# A helical minibinder against ribosomal protein S20

An arginine stood at the edge of a hydrophobic helical face on the target, 30S ribosomal protein S20 from Streptophytina. It offered a binder both a positive charge to pair with and an aliphatic stem to lean against.

Target sequence: MSTRMKKVLTALEGLRKKPDLGEEDIGPIEKLIADAYSIIDKSAKVGTIHRNKASRRKSRLARAKRTLLMQAGLYTPAPAAGAGVEAVAA

Starting minibinder, 72 residues: MEEELFKSVSREELDARIRKLESDIAFLSNFLDRKRREGSMSSSERRMARRMHRYTLDQLEFIIRVIIYKLN

The predicted pose of the binder on its target:
Amino acid sequence: MSTRMKKVLTALEGLRKKPDLGEEDIGPIEKLIADAYSIIDKSAKVGTIHRNKASRRKSRLARAKRTLLMQAGLYTPAPAAGAGVEAVAA
Amino acid sequence: MEEELFKSVSREELDARIRKLESDIAFLSNFLDRKRREGSMSSSERRMARRMHRYTLDQLEFIIRVIIYKLN
């Protein structure tokens, strides 16, 4: 039941039938991700972390953000039609 | 399993973790800005900053995974 419900929310456009999380909960997370990018860059500049680690952290965050927005049904600047473009951009 | 751990995170716990993370990021950001202006950092400061960096990013990734699980 709950597994199907999660899929239904994503696949069937259960637009207003979200669990206890909604689109309003994504904005603060996007801001935190942006702040994390800044922290990673600052940490690399002062030498707290190596630049290779900084690049890997940013890549991981970028993938996590993309997954989050796709699960939420929010394709930030990419239009809904652009979702296939990212799948091809290997 | 991770699914049981994610499932057990209440909305209130998630919100609390987000607020804590906002505070920690702000502290670390200000600290790093100051050290960049100073041009130096002591060994103990560097260790603290590395710990905070790792902890902060790990917490953010955990929060993201919890949200992805609950939306899925």

That arginine, target R57, met the second of the binder's two helices. All structures and binding effects described here were computed predictions, with no experimental measurement behind them. Each mutant was made from the working design, the best so far, and its replacements were discarded unless described as kept. Residues belong to the binder unless marked as the target's.

## The ends of the helices

The first mutant carried R11Y and R36Y. R11 had paired with target D25, touched target L21 and hydrogen-bonded to the backbone of target D20, while R36 lay against target K45 and V46. Predicted binding was greatly reduced, and no reliable pose emerged. Losing the polar contacts of R11 may have outweighed any relief of repulsion near target K45.

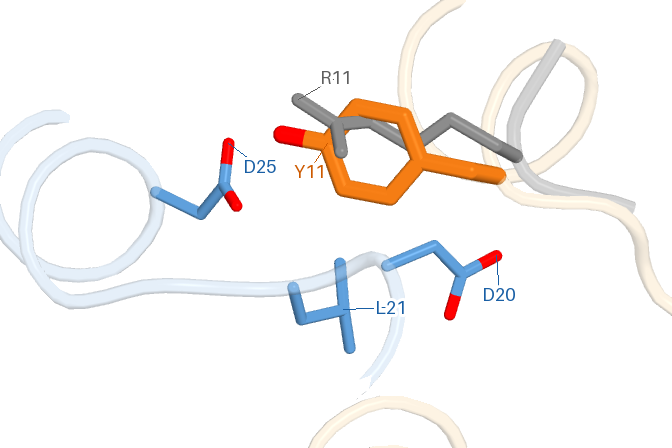
R11Y laid onto the earlier pose, with the old side chain gray, the new one orange and target D20, L21 and D25 blue. Throughout, dashed lines are the polar contacts of just the one model drawn; a bond that most other predictions lack is treated as absent in the text.

E61D, I67Y and I68V altered the second helix. E61 had paired with target R57 and R60, and the isoleucines had covered target L21, I29, T67 and L68. This mutant was far inferior by the score and could not be placed confidently. Shorter reach at 61 and 68, or crowding at 67, could have been responsible.

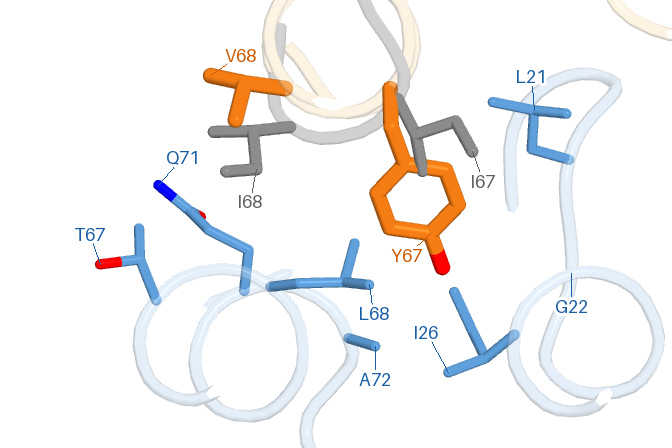
I67Y and I68V laid onto the earlier pose, near target L21, T67 and L68.

## The middle of the face and its borders

L32V, L57I and L71M replaced leucines that had touched, respectively, target K42 and S43, target I40 and R57, and target L21, Q71 and A72. The mutant was predicted to bind worse. V32 met target K42 and V46, and M71 met target I26 and A72. I57 kept only target I40, and the salt bridges from D58 and E61 to target R57 disappeared, a plausible cost.

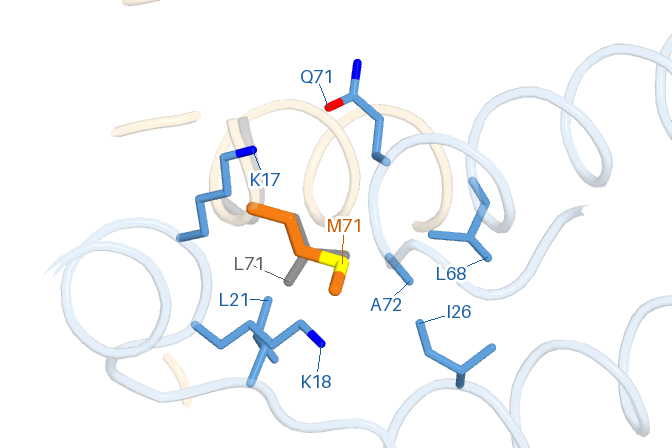
L71M among target L21, I26, Q71 and A72.

Next, L57I was combined with H53I and N72D. H53 had touched target I40 and I49 and hydrogen-bonded to target S43, while N72 rested on target Q71. The set was predicted to impair binding severely. The binder docked differently, with both new isoleucines near target L21 and D72 lacking a steady partner. Two β-branched side chains may have fitted the original helical interface poorly.

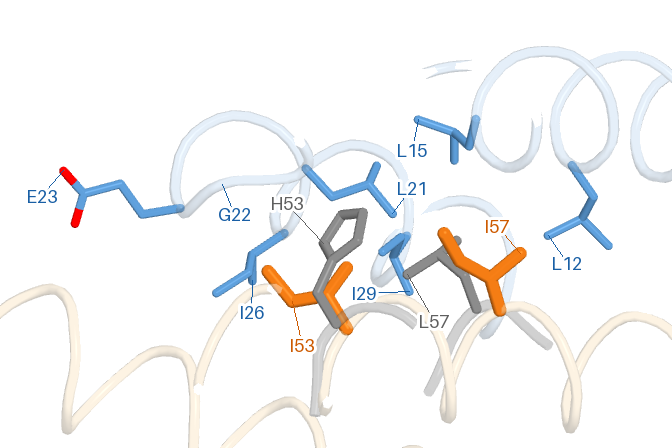
L57I and H53I near target L12, L21 and I26, with the old binder laid onto the new pose.

I68Y, K70E and L71M changed the binder's last turn, which had contacted target L21, T67, L68, Q71 and A72. Predicted binding was sharply reduced, leaving no dependable pose. Tyrosine's bulk or a negative charge near target D20 might have interfered.

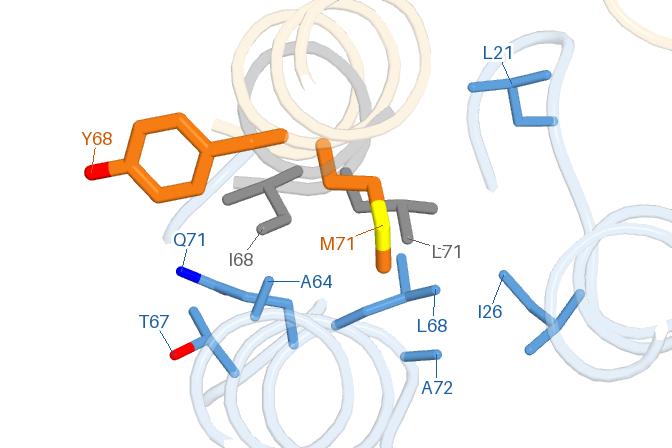
L71M and I68Y laid onto the earlier pose, near target T67, L68 and Q71.

L21K and R54M replaced a leucine lying against target L32 and an arginine that grazed target R57. The pair was predicted to bind much worse. In a shifted pose, M54 reached target I49, K53 and R57, but K21 had no steady partner and R11 lost its contacts. A charge probably suited the hydrophobic surface around target L32 poorly.

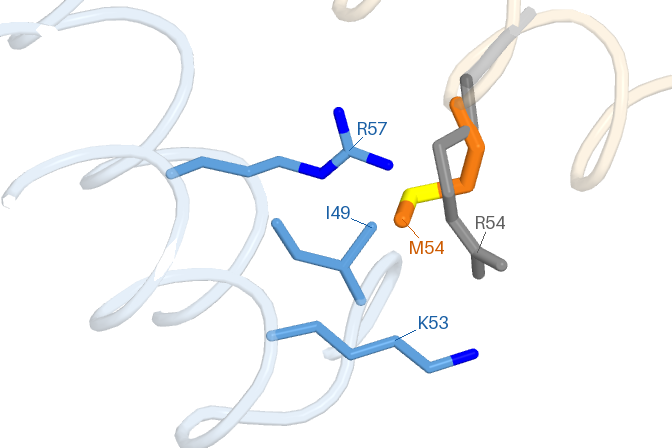
R54M near target I49, K53 and R57, with the old binder laid onto the new pose.

L28I and D33V affected a contact with target I39 and a salt bridge to target K42. By the score, the mutant was far inferior. Both residues still touched their partners, but valine could not pair with a charge, and the bridges to target R57 also vanished. These electrostatic losses offered a likely explanation.

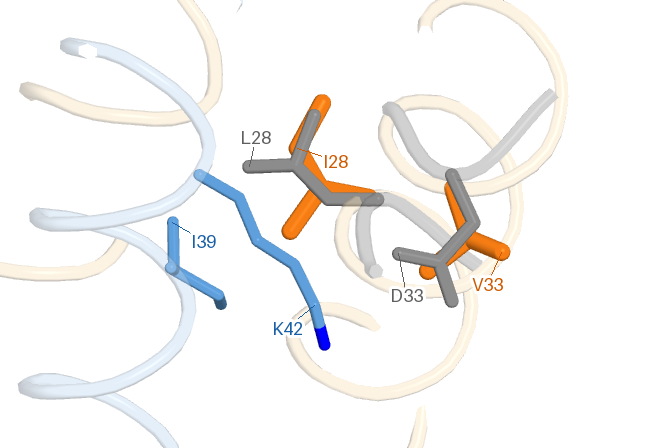
D33V and L28I beside target I39 and K42.

H53L and I67A replaced the histidine bonded to target S43 and the isoleucine covering target L21, I29 and L68. Predicted binding was improved, and both were kept in the working design. L53 lay against target I39 and I49, while A67 only brushed its neighbors. I63 gained contact with target I29, and K70 paired with target D20. Leucine may have suited its nonpolar surroundings, or alanine may have let the helix settle; neither was tested alone.

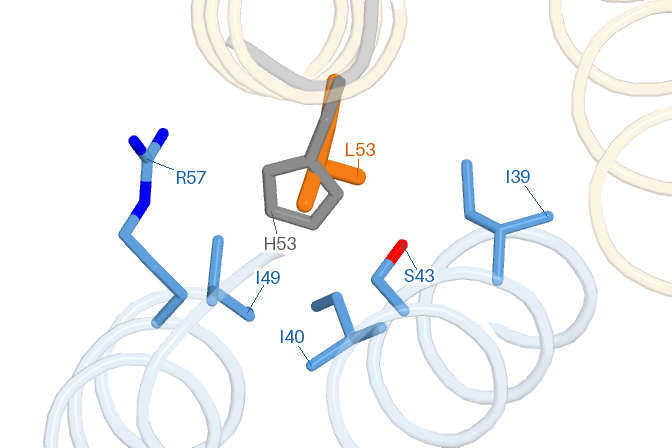
H53L among target I39, I40, S43 and I49.

I25M, Q59E and N72Q followed. I25 had touched target D35 and I39, Q59 had no steady partner, and N72 now only grazed target Q71. This mutant was superior by the score and became the working design. M25 spanned target L32, D35, A36 and I39, whereas E59 and Q72 made little or no contact. Methionine's flexible reach was a plausible contributor, though its effect was not isolated.

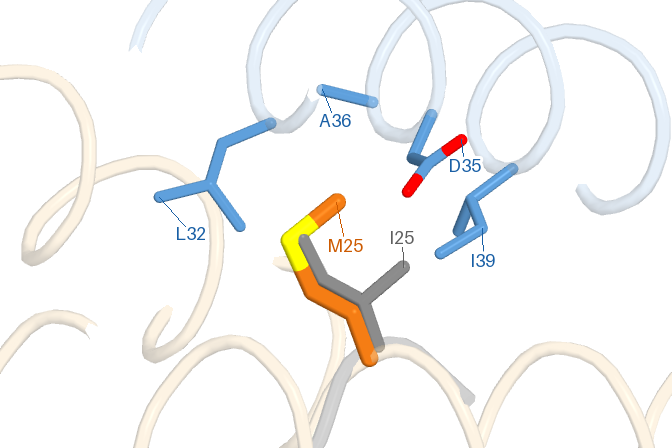
I25M beside target L32, D35, A36 and I39.

## The target's loops and charged rim

D33E, R50Q and K70F altered three polar contacts: the salt bridge to target K42, a hydrogen bond to the backbone of target T48, and the salt bridge to target D20. Together they were predicted to impair binding greatly. The binder took another pose, with E33 grazing target E23, Q50 at target L21 and F70 at target V46. The original polar contacts may have helped set its orientation.

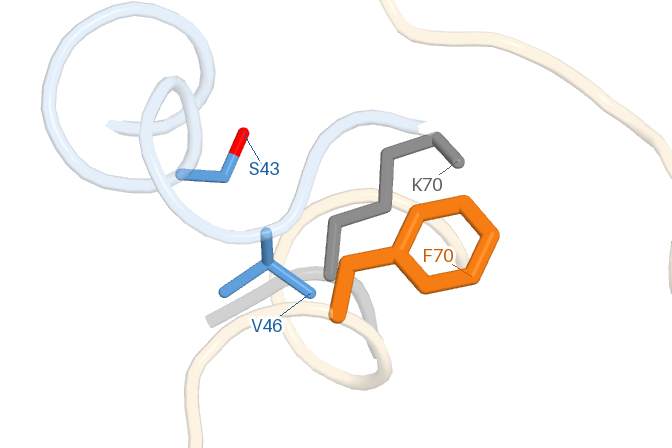
K70F near target S43 and V46, with the old binder laid onto the new pose.

L57W and K70E replaced the leucine on target I40 and R57 and the lysine on target D20 and L21. The mutant was predicted to bind far worse. W57 additionally reached target R60 and L61, but the pose shifted, and the salt bridges from positions 58 and 70 were lost. The ring's extra contacts apparently did not compensate.

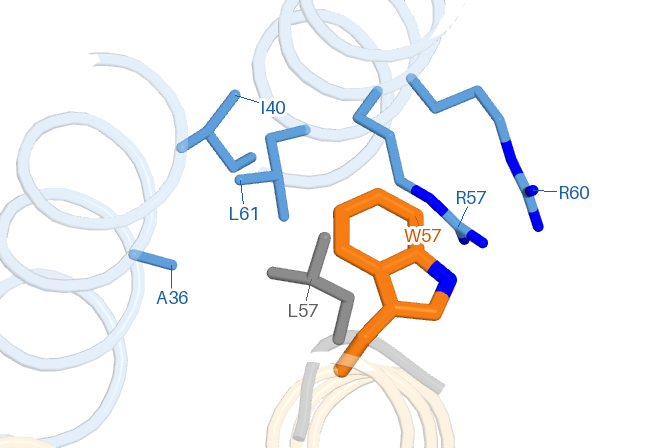
L57W among target I40, R57, R60 and L61.

R11K, R50K and L71Y came together. The arginines had hydrogen-bonded to the target backbone at D20 and T48, and L71 had nestled among target L21, G22, I26, Q71 and A72. Predicted binding was strongly reduced. In a different pose, K11 met target A44, K50 met target D20 and Y71 met target S43. Lysine retained arginine's charge without its hydrogen-bonding geometry, and tyrosine may have been too large.

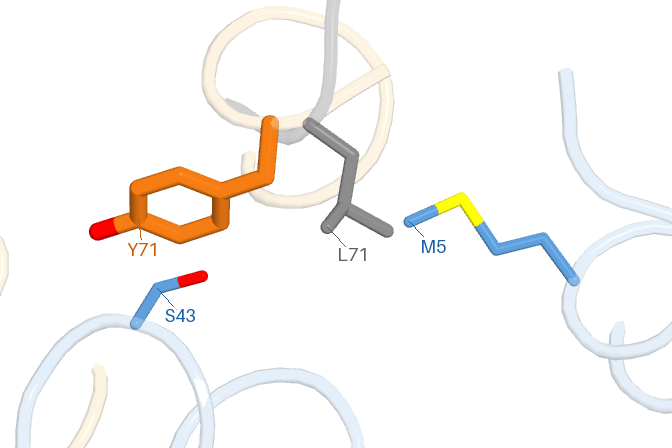
L71Y near target M5 and S43, with the old binder laid onto the new pose.

## The hydrophobic strip and its flanks

L28F, A49L and I64D replaced residues that had, respectively, touched target I39, brushed target T48 and lain against target I33 and A64. The result was inferior by the score. F28 and L49 kept similar contacts, but D64 made only glancing ones. The cost of bringing a carboxylate onto a nonpolar surface probably contributed.

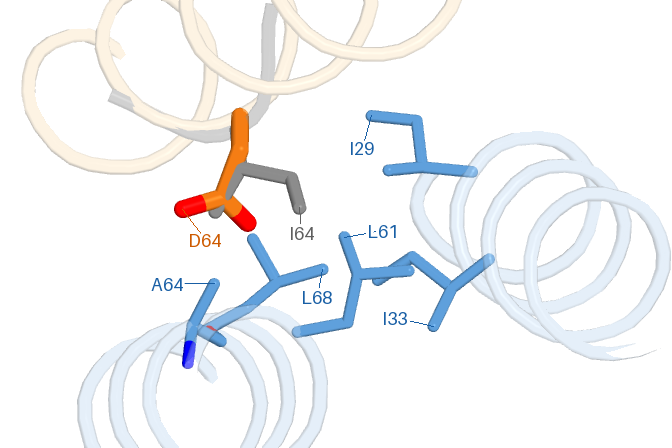
I64D among target I33, A64 and L68.

R11Q and L28G changed the arginine paired with target D25 and the leucine on target I39. They were predicted to impair binding. Q11 held target D25 through a hydrogen bond alone, G28 made no steady contact, and K70 lost its bridge to target D20. Weaker charge pairing and glycine's low helix propensity were both possible causes.

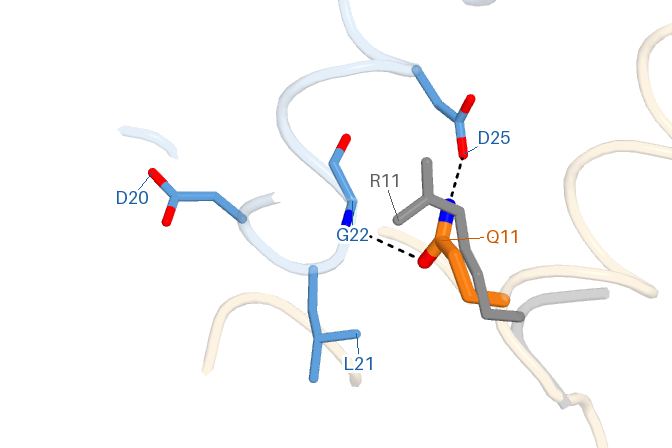
R11Q beside target D20, L21 and D25.

R46F and L57Q replaced an arginine hydrogen-bonded to the backbone of target V46 and G47 and the leucine on target I40 and R57. Predicted binding was much reduced. The pose shifted, leaving F46 without a steady partner and Q57 on target L12. Each position had seemingly lost the chemistry suited to its surroundings.

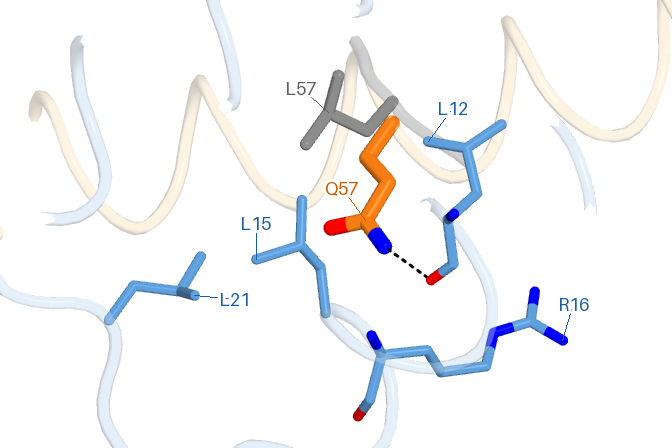
L57Q near target L12, L15 and R16, with the old binder laid onto the new pose.

R11W, L57Y and I64Q altered contacts around target D25, I40 and I33, respectively. This combination was far inferior by the score. Without a trustworthy pose, no contacts could explain the result.

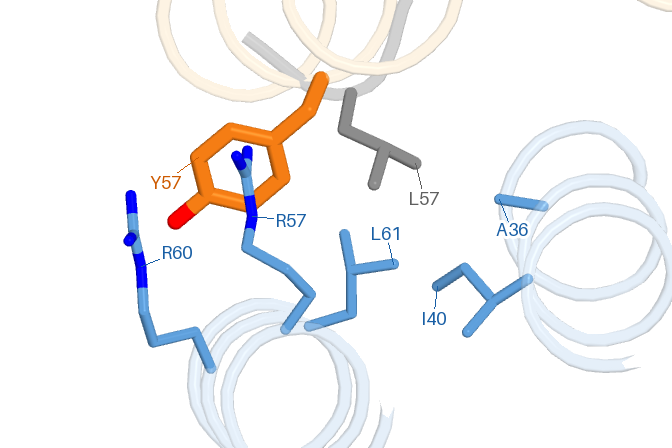
L57Y laid onto the earlier pose, near target I40, R57 and L61.

L60H and I64M replaced neighbors that had together covered target L32, I33, L61 and A64. The mutant was predicted to bind much worse, and its placement was uncertain. A polar ring may have suited this strip poorly, although methionine's part remained unknown.

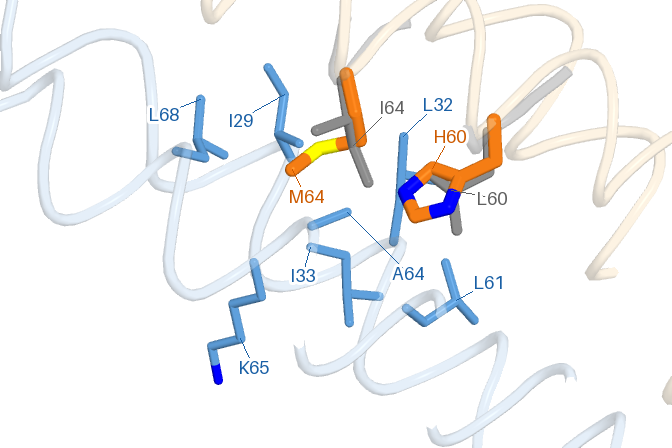
I64M and L60H laid onto the earlier pose, near target L32, I33, L61 and A64.

## The whole interface

The best design carried I25M, H53L, Q59E, I67A and N72Q. It was far superior to the start by the score, and its interface was predicted with confidence.

Final sequence: MEEELFKSVSREELDARIRKLESDMAFLSNFLDRKRREGSMSSSERRMARRMLRYTLDELEFIIRVAIYKLQ

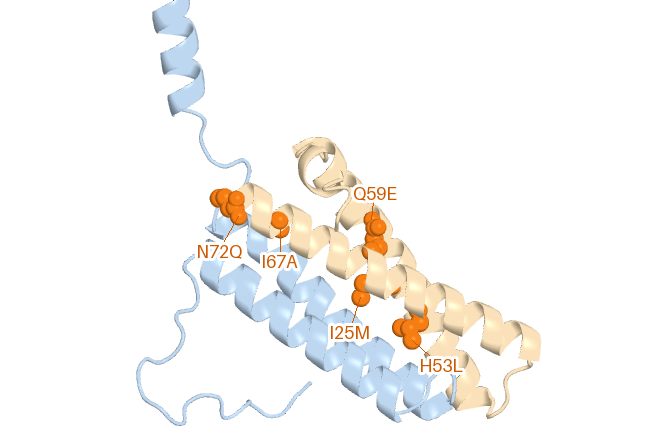
The final complex, with the target pale blue, the binder pale orange and side chains differing from the start as orange spheres.

The predictions favored a nonpolar, nonaromatic center: M25 and L28 over target I39, L53 on target I49, L57 on target I40 and R57, L60 and I64 over target I33, and L71 beside target L21. Alanine sufficed at position 67. Around this center they favored complementary charges, with D58 and E61 at target R57, D33 at target K42, R11 at target D25 and K70 at target D20, while R46 and R50 hydrogen-bonded to the target backbone.

Because replacements always came in groups, lessons about single positions remained inferences. The predictions disfavored combinations that put polar groups on the hydrophobic strip, removed the rim's salt bridges or introduced aromatic rings at the interface.